# Designing a minibinder for a gene transfer agent family protein

The target is a gene transfer agent family protein from Alphaproteobacteria.

Target sequence: MGVGAGLLSLPTDIILPFADGEYKFALLLPQQIELEKTCGYIDAAGNQRRKGAIELYADLIAGVAVIEGEVVCNPHLGRASAFDCREVIRLGLIGGGKGEVNGAEVNVSAIRAKSLVETYVDTAPIVERWTLALAILRAAVEGYDPPKKAAPAKAPAAKPPRKPRSA

Starting binder: MITLRYKKTEDGLESEVDGPASPETAAALFAQLYFELKSNGEATDEELYDLYDSMMDKVRERQRQ

Co-folded model of the target and the binder:
């Protein structure tokens, strides 16, 4: 009964305005593996430790308070480095592989992802890198079902406006 | 520090962005609000879409100083 119904889940990609257009970001397994290779640290005992997508997400979300009425972003409480955020964005662009610039679809190769990051991320405030990286990671960790635009037929011309007749 | 706040009103959801946020940063922060409101069933897709558009309009207007 109901076998596997709860296992099929949301997509793990997210489409966001970025740089010169709108880009798809995804951290698929190859990107997660590469992230572990590039986002490590040396612990207090001198041992090399890897950081995967879940640990990076935990580090980034620590600086975000998400309470019912607000999302508060305080990078002083976050634990991710500027390099980690940059790598999340770069690898997310590679995993997504697509963008839209001036209404035209473009492919995003590793070379283009590097160029986009160098042009638009490396020059940006750290909080901007961090918020973008967090969105990418959260989609990868929790899944993301973006809001669907209702298909509005047109302006509601047949819908009578409220008229202030008794002025 | 950047704060994205929302409030339920008679006419729907309303948002405010405090702090120096570009439109791109605001969009990325909105994803966090989306995760909360959608997962909790507190907003329909149309409400979230309208909230996003309204937020982006405010952020873009403010950036035009």
């Amino acid at each position: 009964m109901g076998v596997g119904a709860g296992l099929l889940s949301l997509p793990t990609d997210i489409i966001l305005p970025f740089a010169d257009g709108e880009y798809k970001f995804a951290l698929l397994l190859p990107q997660q593996i590469e992230l572990e290779k590039t986002c490590g640290y040396i612990d207090a005992a001198g041992n090399q430790r890897r950081k995967g997508a879940i640990e990076l997400y935990a580090d980034l979300i620590a600086g975000v308070a998400v309470i019912e009425g607000e999302v508060v972003c305080n990078p002083h409480l976050g634990r991710a480095s500027a390099f980690d955020c940059r790598e999340v964005i770069r690898l997310g662009l590679i995993g997504g592989g697509k963008g839209e610039v001036n209404g035209a679809e473009v492919n995003v190769s590793a070379i283009r992802a590097k160029s986009l990051v160098e042009t638009y991320v490396d020059t940006a405030p750290i909080v901007e890198r961090w918020t973008l990286a967090l969105a990418i990671l959260r989609a990868a960790v929790e899944g993301y079902d973006p809001p669907k635009k209702a298909a509005p037929a047109k302006a509601p011309a047949a819908k009578p406006p409220r008229k202030p007749r008794s002025a | 520090m950047i704060t994205l706040r929302y409030k339920k009103t008679e006419d729907g959801l309303e948002s405010e962005v405090d702090g120096p946020a570009s439109p791109e940063t605001a969009a990325a922060l909105f994803a966090q609000l989306y995760f909360e409101l959608k997962s909790n069933g507190e907003a329909t897709d149309e409400e979230l879409y309208d909230l996003y558009d309204s937020m982006m309009d405010k952020v873009r207007e403010r950036q035009r100083q």

Nothing here is measured in a lab: every structure and every effect on binding is a model's prediction.

## Round 1

Problem: What happens on changing binder threonine 3 to tryptophan in the first strand, with alanine 28 to leucine and phenylalanine 35 to leucine in the first helix?

Solution: The variant is inferior by the score, so the starting design remains the current lead. The original residues touch the target at Glu70, Thr131 and the patch around Arg138, respectively. The variant cannot be placed reliably, leaving the cause unclear.

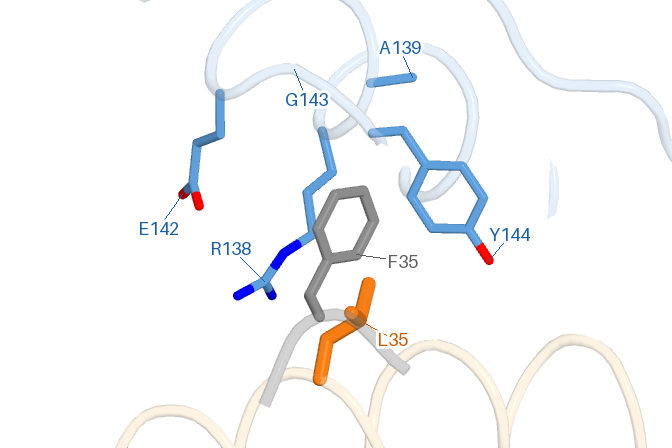
Phenylalanine 35 (gray) to leucine (orange), with target residues including Arg138, Ala139 and Tyr144 in blue. Each close-up shows one of several predicted models, with close polar atoms joined by dashes; the description keeps to bonds found in a majority of the models.

## Round 2

Problem: How does the binder's first helix take threonine 25 to serine, glutamine 32 to phenylalanine and phenylalanine 35 to alanine?

Solution: This combination is superior by the score and becomes the current lead. Gln32 contacts target Leu134 and hydrogen-bonds to Arg138. Phe32 gives up that bond but also reaches target Ile61, Val64, Val66 and Val71, a greasy patch suited to a ring. Ala35 sheds most of its predecessor's contacts, while Ser25 stays against target Thr131. Filling the patch plausibly drives the gain, though no change is isolated.

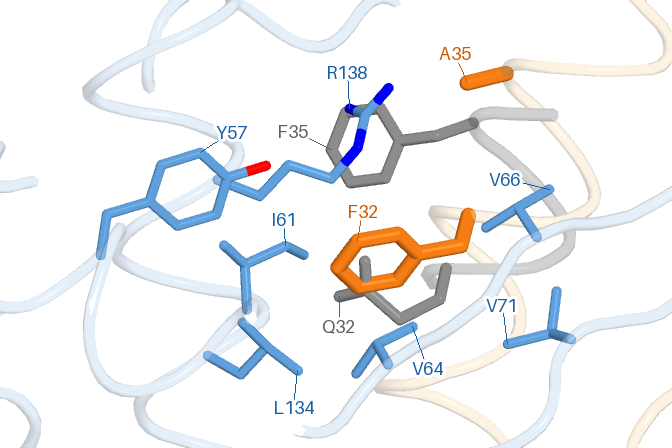
Glutamine 32 to phenylalanine and phenylalanine 35 to alanine, near target Ile61, Val64, Leu134 and Arg138.

## Round 3

Problem: What about phenylalanine 30 to tyrosine in the same helix?

Solution: The score is essentially level, and Phe30 stays. Both rings merely graze target Pro147, so the added hydroxyl seems to have little to engage.

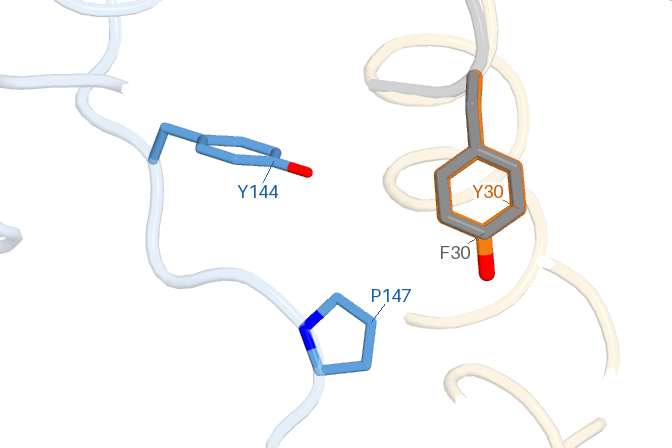
Phenylalanine 30 to tyrosine, beside target Tyr144 and Pro147.

## Round 4

Problem: Across the binder's helices, what follows from serine 25 to glutamate, glutamate 36 to aspartate and glutamate 46 to isoleucine?

Solution: By the score, the result is inferior. Positions 36 and 46 keep their contacts, but Glu25 presses against target Glu128, which loses its hydrogen bond to binder Ser22. Repulsion between the two acids is a likely cause.

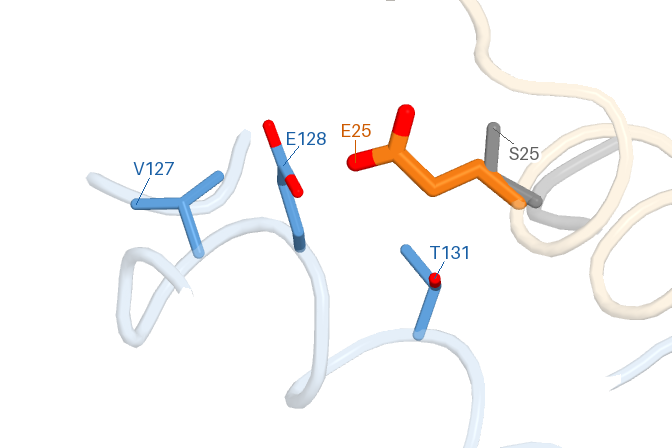
Serine 25 to glutamate, near target Val127, Glu128 and Thr131.

## Round 5

Problem: What comes of serine 22 to threonine in a binder loop, plus tyrosine 34 to phenylalanine in the first helix?

Solution: The pair is superior by the score, and both carry forward. Thr22 keeps the hydrogen bond to target Glu128 and adds packing, presumably through its methyl group. Binder Ser25 now bonds to that acid too. Phe34 still lies along target Tyr144 to Pro147, though without the hydroxyl's backbone hydrogen bond. Either change could be responsible.

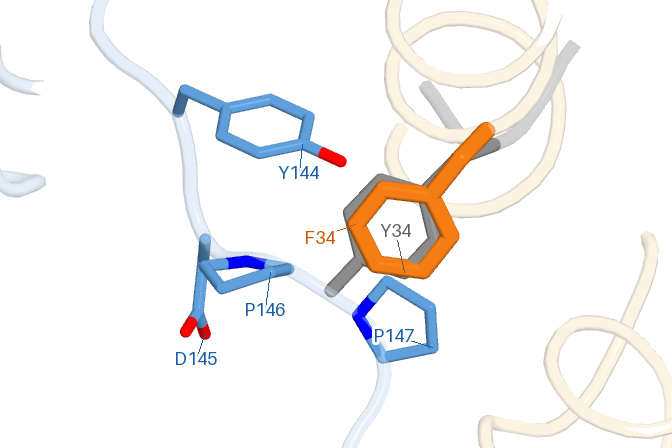
Tyrosine 34 to phenylalanine, alongside target Tyr144 through Pro147.

## Round 6

Problem: How does the binder fare with leucine 4 to tyrosine in its first strand and tyrosine 49 to phenylalanine in its second helix?

Solution: It is far inferior by the score. Tyr4 preserves the backbone bond to target Val71, but Phe49 leaves target Lys149, and binder Phe34 loses target Asp145 and Pro146. Extra bulk at position 4 may disturb how the binder sits.

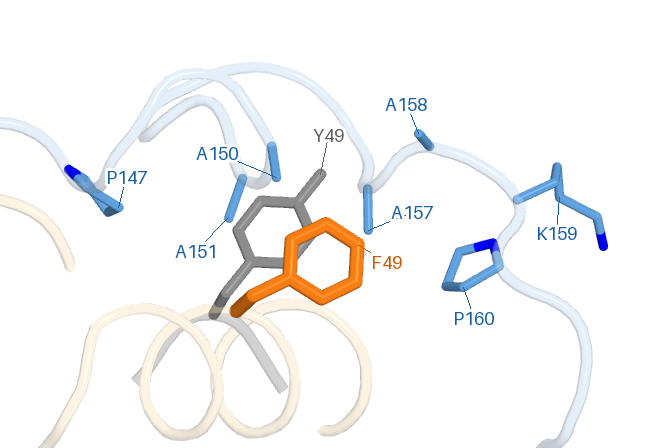
Tyrosine 49 to phenylalanine, with target Pro147, Ala150 and Ala151.

## Round 7

Problem: What do arginine 5 to methionine in the binder's first strand and aspartate 45 to serine in its second helix do?

Solution: They leave it far inferior by the score. In the current lead, Arg5 forms a salt bridge with target Glu70, and Asp45 rests on target Pro147. Uncharged methionine cannot form that bridge, but with no dependable placement for the variant, this explanation is tentative.

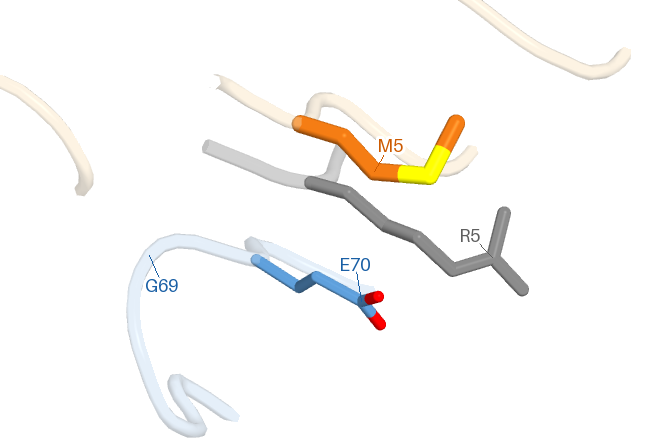
Arginine 5 to methionine, beside target Gly69 and Glu70.

## Round 8

Problem: What is the effect of glutamate 24 to threonine, early in the binder's first helix?

Solution: This single change proves superior by the score and joins the current lead. Glu24 holds a negative charge near target Glu128. Neutral Thr24 instead hydrogen-bonds to the backbone of target Pro17 and touches Leu132. Relieved repulsion and new contacts probably both contribute.

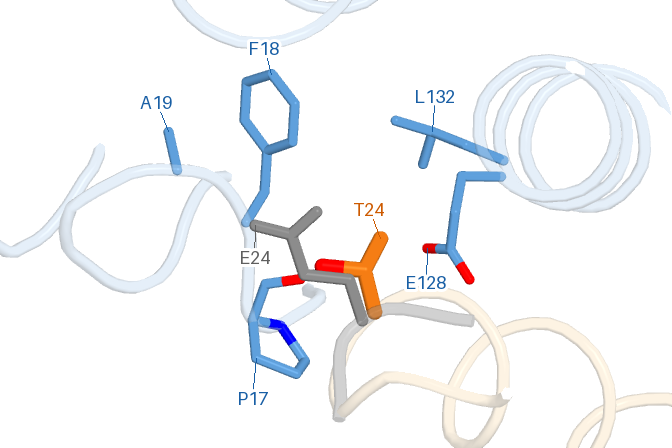
Glutamate 24 to threonine, among target Pro17, Glu128 and Leu132.

## Round 9

Problem: How do phenylalanine 34 to arginine, aspartate 45 to glutamate and tyrosine 49 to alanine play out in the binder's helices?

Solution: The score is comparable, and none is kept. Arg34 trades some packing for hydrogen bonds to the target backbone at Asp145 and Pro146. Glu45 only skims the target, and Ala49 has no lasting contact. Gains and losses may cancel.

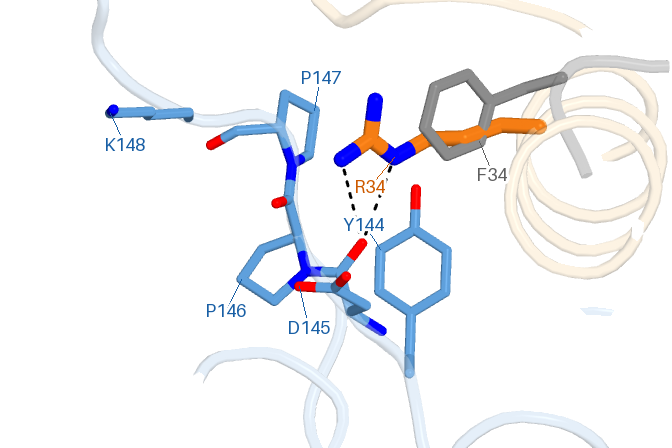
Phenylalanine 34 to arginine, along target Tyr144 through Lys148.

## Round 10

Problem: What if the binder combines leucine 4 to tyrosine with phenylalanine 32 to proline?

Solution: The score rates this far inferior. Tyr4 retains its backbone bond, but Pro32 abandons the target's hydrophobic patch and touches only Arg138. Proline also tends to break helices. Tyr4 may share the blame, since it features in round 6 too.

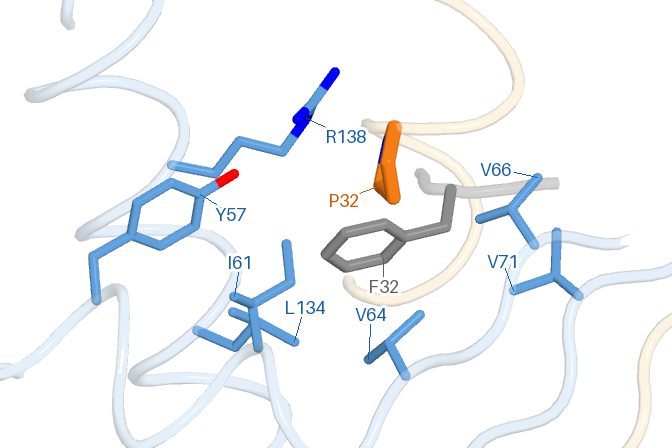
Phenylalanine 32 to proline, near target Ile61, Val64, Val71, Leu134 and Arg138.

## Round 11

Problem: How does threonine 22 to asparagine suit the binder's loop?

Solution: Asparagine is inferior by the score. It still hydrogen-bonds to target Glu128, but the packing there disappears, as does the bond from binder Ser25. Threonine apparently offers a useful shape as well as a donor.

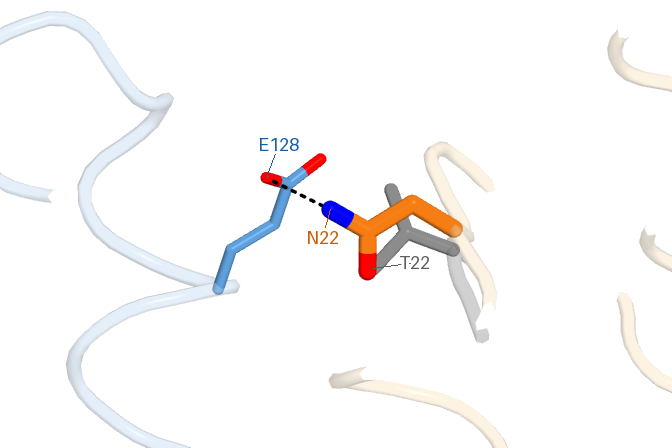
Threonine 22 to asparagine, beside target Glu128.

## Round 12

Problem: Where do leucine 29 to lysine and phenylalanine 34 to arginine, both in the first helix, leave the binder?

Solution: It ends up far inferior by the score. Lys29 swaps target Cys73 for Val71, the binder shifts, and its Ile2 loses a backbone bond to target Cys73. Arg34 loses packing but is tolerated in round 9, so suspicion falls on Lys29 bringing charge into a largely nonpolar spot.

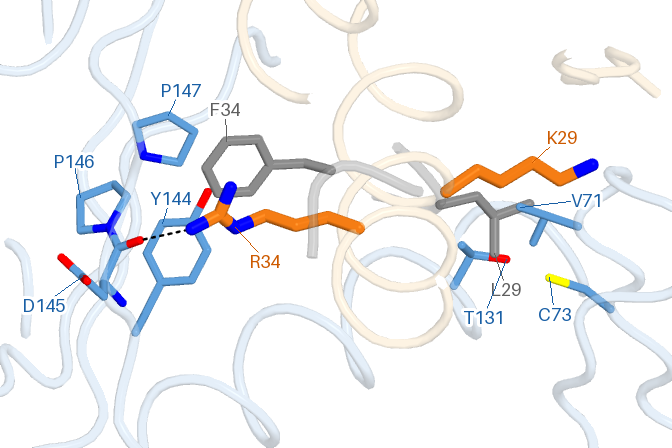
Leucine 29 to lysine and phenylalanine 34 to arginine, with target Val71, Cys73, Asp145 and Pro147.

## Round 13

Problem: What about arginine 5 to asparagine, paired with alanine 21 to arginine in the binder's loop?

Solution: By the score, this pair is far inferior. Asn5 touches target Glu70 without a salt bridge, and Arg21 finds no stable partner where Ala21 brushes target Glu128. The missing bridge probably contributes.

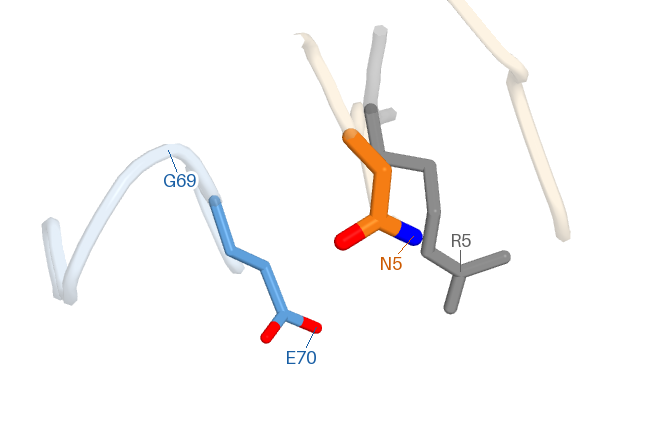
Arginine 5 to asparagine, next to target Gly69 and Glu70.

## Round 14

Problem: How do the binder's helices respond to alanine 31 to valine and tyrosine 49 to alanine?

Solution: The design is superior by the score and takes over as the current lead. Val31 keeps the contact with target Tyr144 while offering more nonpolar surface. Ala49 still touches target Lys149, which gains a salt bridge to binder Asp53. Removing the ring may make room for that bridge, although the same change produces none in round 9.

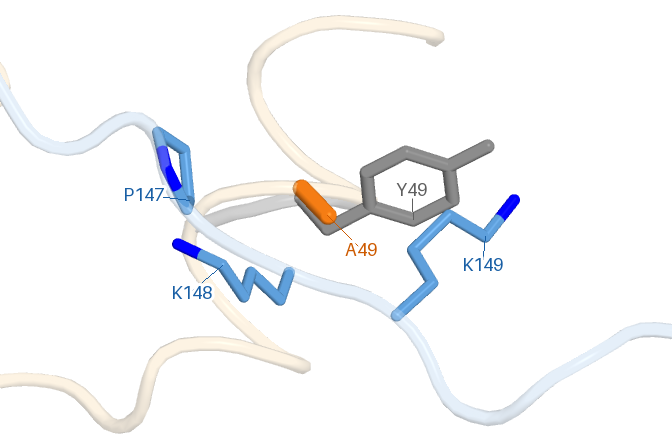
Tyrosine 49 to alanine, near target Pro147, Lys148 and Lys149.

## Round 15

Problem: What does lysine 38 to arginine do in the binder's first helix?

Solution: It roughly ties on the score, so Lys38 stays. Lysine has no regular target partner, whereas arginine hydrogen-bonds to the backbone of target Asp145. That bond may simply replace one with water.

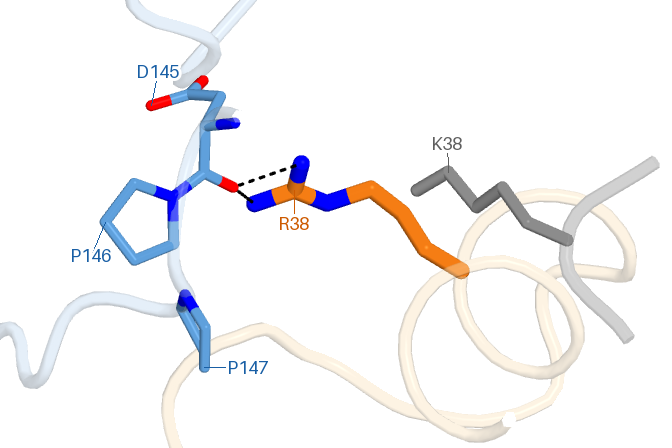
Lysine 38 to arginine, beside target Asp145 through Pro147.

## Round 16

Problem: What results from binder arginine 5 to asparagine and phenylalanine 34 to leucine, plus tyrosine 52 to isoleucine in the second helix?

Solution: The trio is inferior by the score. Asn5 forfeits the salt bridge to target Glu70, Leu34 retains only target Pro147, and Ile52 loses a faint contact with target Pro17. The lost bridge echoes round 13, but cannot be singled out.

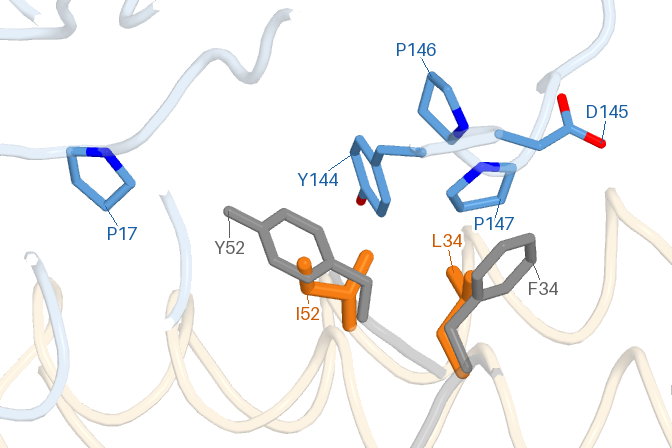
Phenylalanine 34 to leucine and tyrosine 52 to isoleucine, with target Pro17 and Tyr144 through Pro147.

## Round 17

Problem: How does binder lysine 38 to arginine fare alongside aspartate 45 to glutamate?

Solution: Together they are inferior by the score. Arg38 again bonds to target Asp145, while the longer Glu45 loosens the contact with target Pro147. Arg38 alone is neutral, which implicates Glu45 here, though round 9's combination tolerates it.

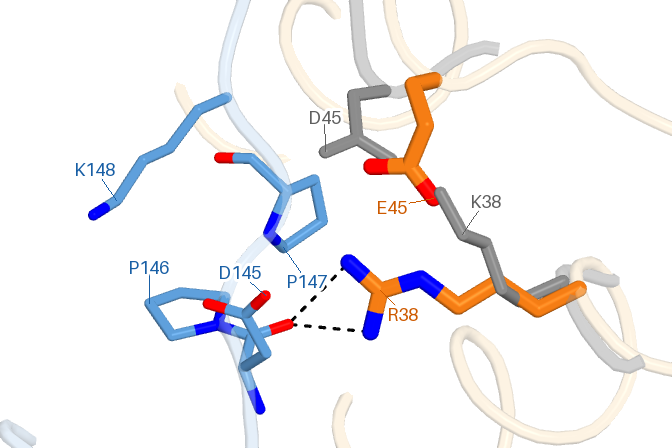
Lysine 38 to arginine and aspartate 45 to glutamate, along target Asp145 through Lys148.

## Round 18

Problem: What follows from serine 25 to alanine, leucine 29 to methionine and phenylalanine 34 to alanine in the binder's first helix?

Solution: The score hardly moves, and the current lead stands. Ala25 loses the hydrogen bond to target Glu128, Met29 touches target Val71 and Cys73, and Ala34 keeps only target Pro147. New contacts, including binder Val31 against target Ile14, may compensate.

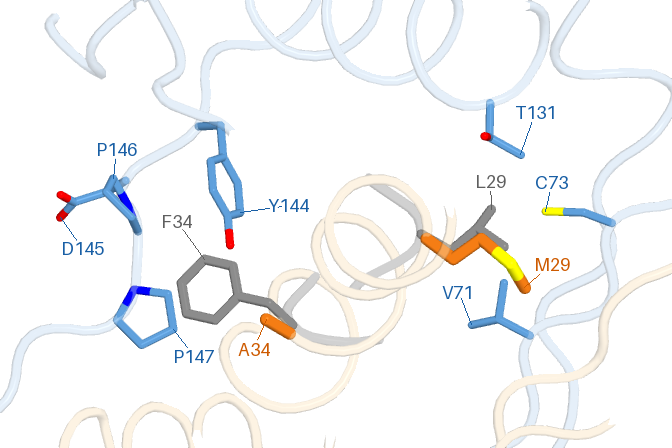
Leucine 29 to methionine and phenylalanine 34 to alanine, with target Val71, Cys73, Tyr144 and Pro147.

## Round 19

Problem: How does the binder handle leucine 29 to alanine, glutamate 46 to valine and alanine 49 to glutamine?

Solution: It is on par by the score, and nothing is adopted. Ala29 only grazes target Cys73 and Thr131, and position 46 remains peripheral. Gln49 touches target Lys149, whose bridge to binder Asp53 disappears. The contacts do not explain why these losses are tolerated.

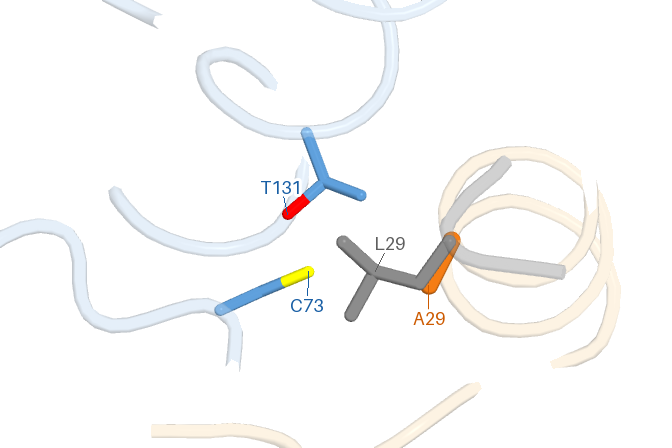
Leucine 29 to alanine, near target Cys73 and Thr131.

## What this target wants

The best design comes from round 14 and includes the changes from rounds 2, 5 and 8. It is far superior to the start by the score, with a confidently predicted interface.

Final binder: MITLRYKKTEDGLESEVDGPATPTSAAALFVFLFAELKSNGEATDEELADLYDSMMDKVRERQRQ

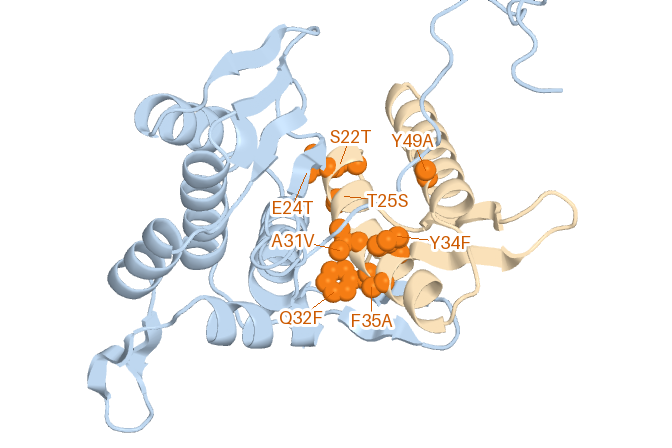
The final complex, with the target pale blue, the binder pale orange and side chains that differ from the start as orange spheres.

The predictions favor a binder strand whose Ile2 and Leu4 pair with the target backbone at Cys73 and Val71, while a positive Arg5 meets target Glu70. They favor an aromatic Phe32 in the target's hydrophobic patch, accompanied by a small Ala35. Around target Glu128, they prefer small, neutral hydroxyl side chains: binder Thr22, Thr24 and, less strictly, Ser25.

Along the target loop from Tyr144 to Lys149, the favored binder set is nonpolar Val31 and Phe34, a short Asp45, a small Ala49 and an acidic Asp53, although position 34 accepts alternatives in some combinations.

The predictions argue against acids at binder positions 24 and 25, asparagine at 22 and losing the charge at 5. Tyrosine at 4, lysine at 29 and proline at 32 also look worth avoiding. Apart from those at 22 and 24, these warnings rest on changes made together.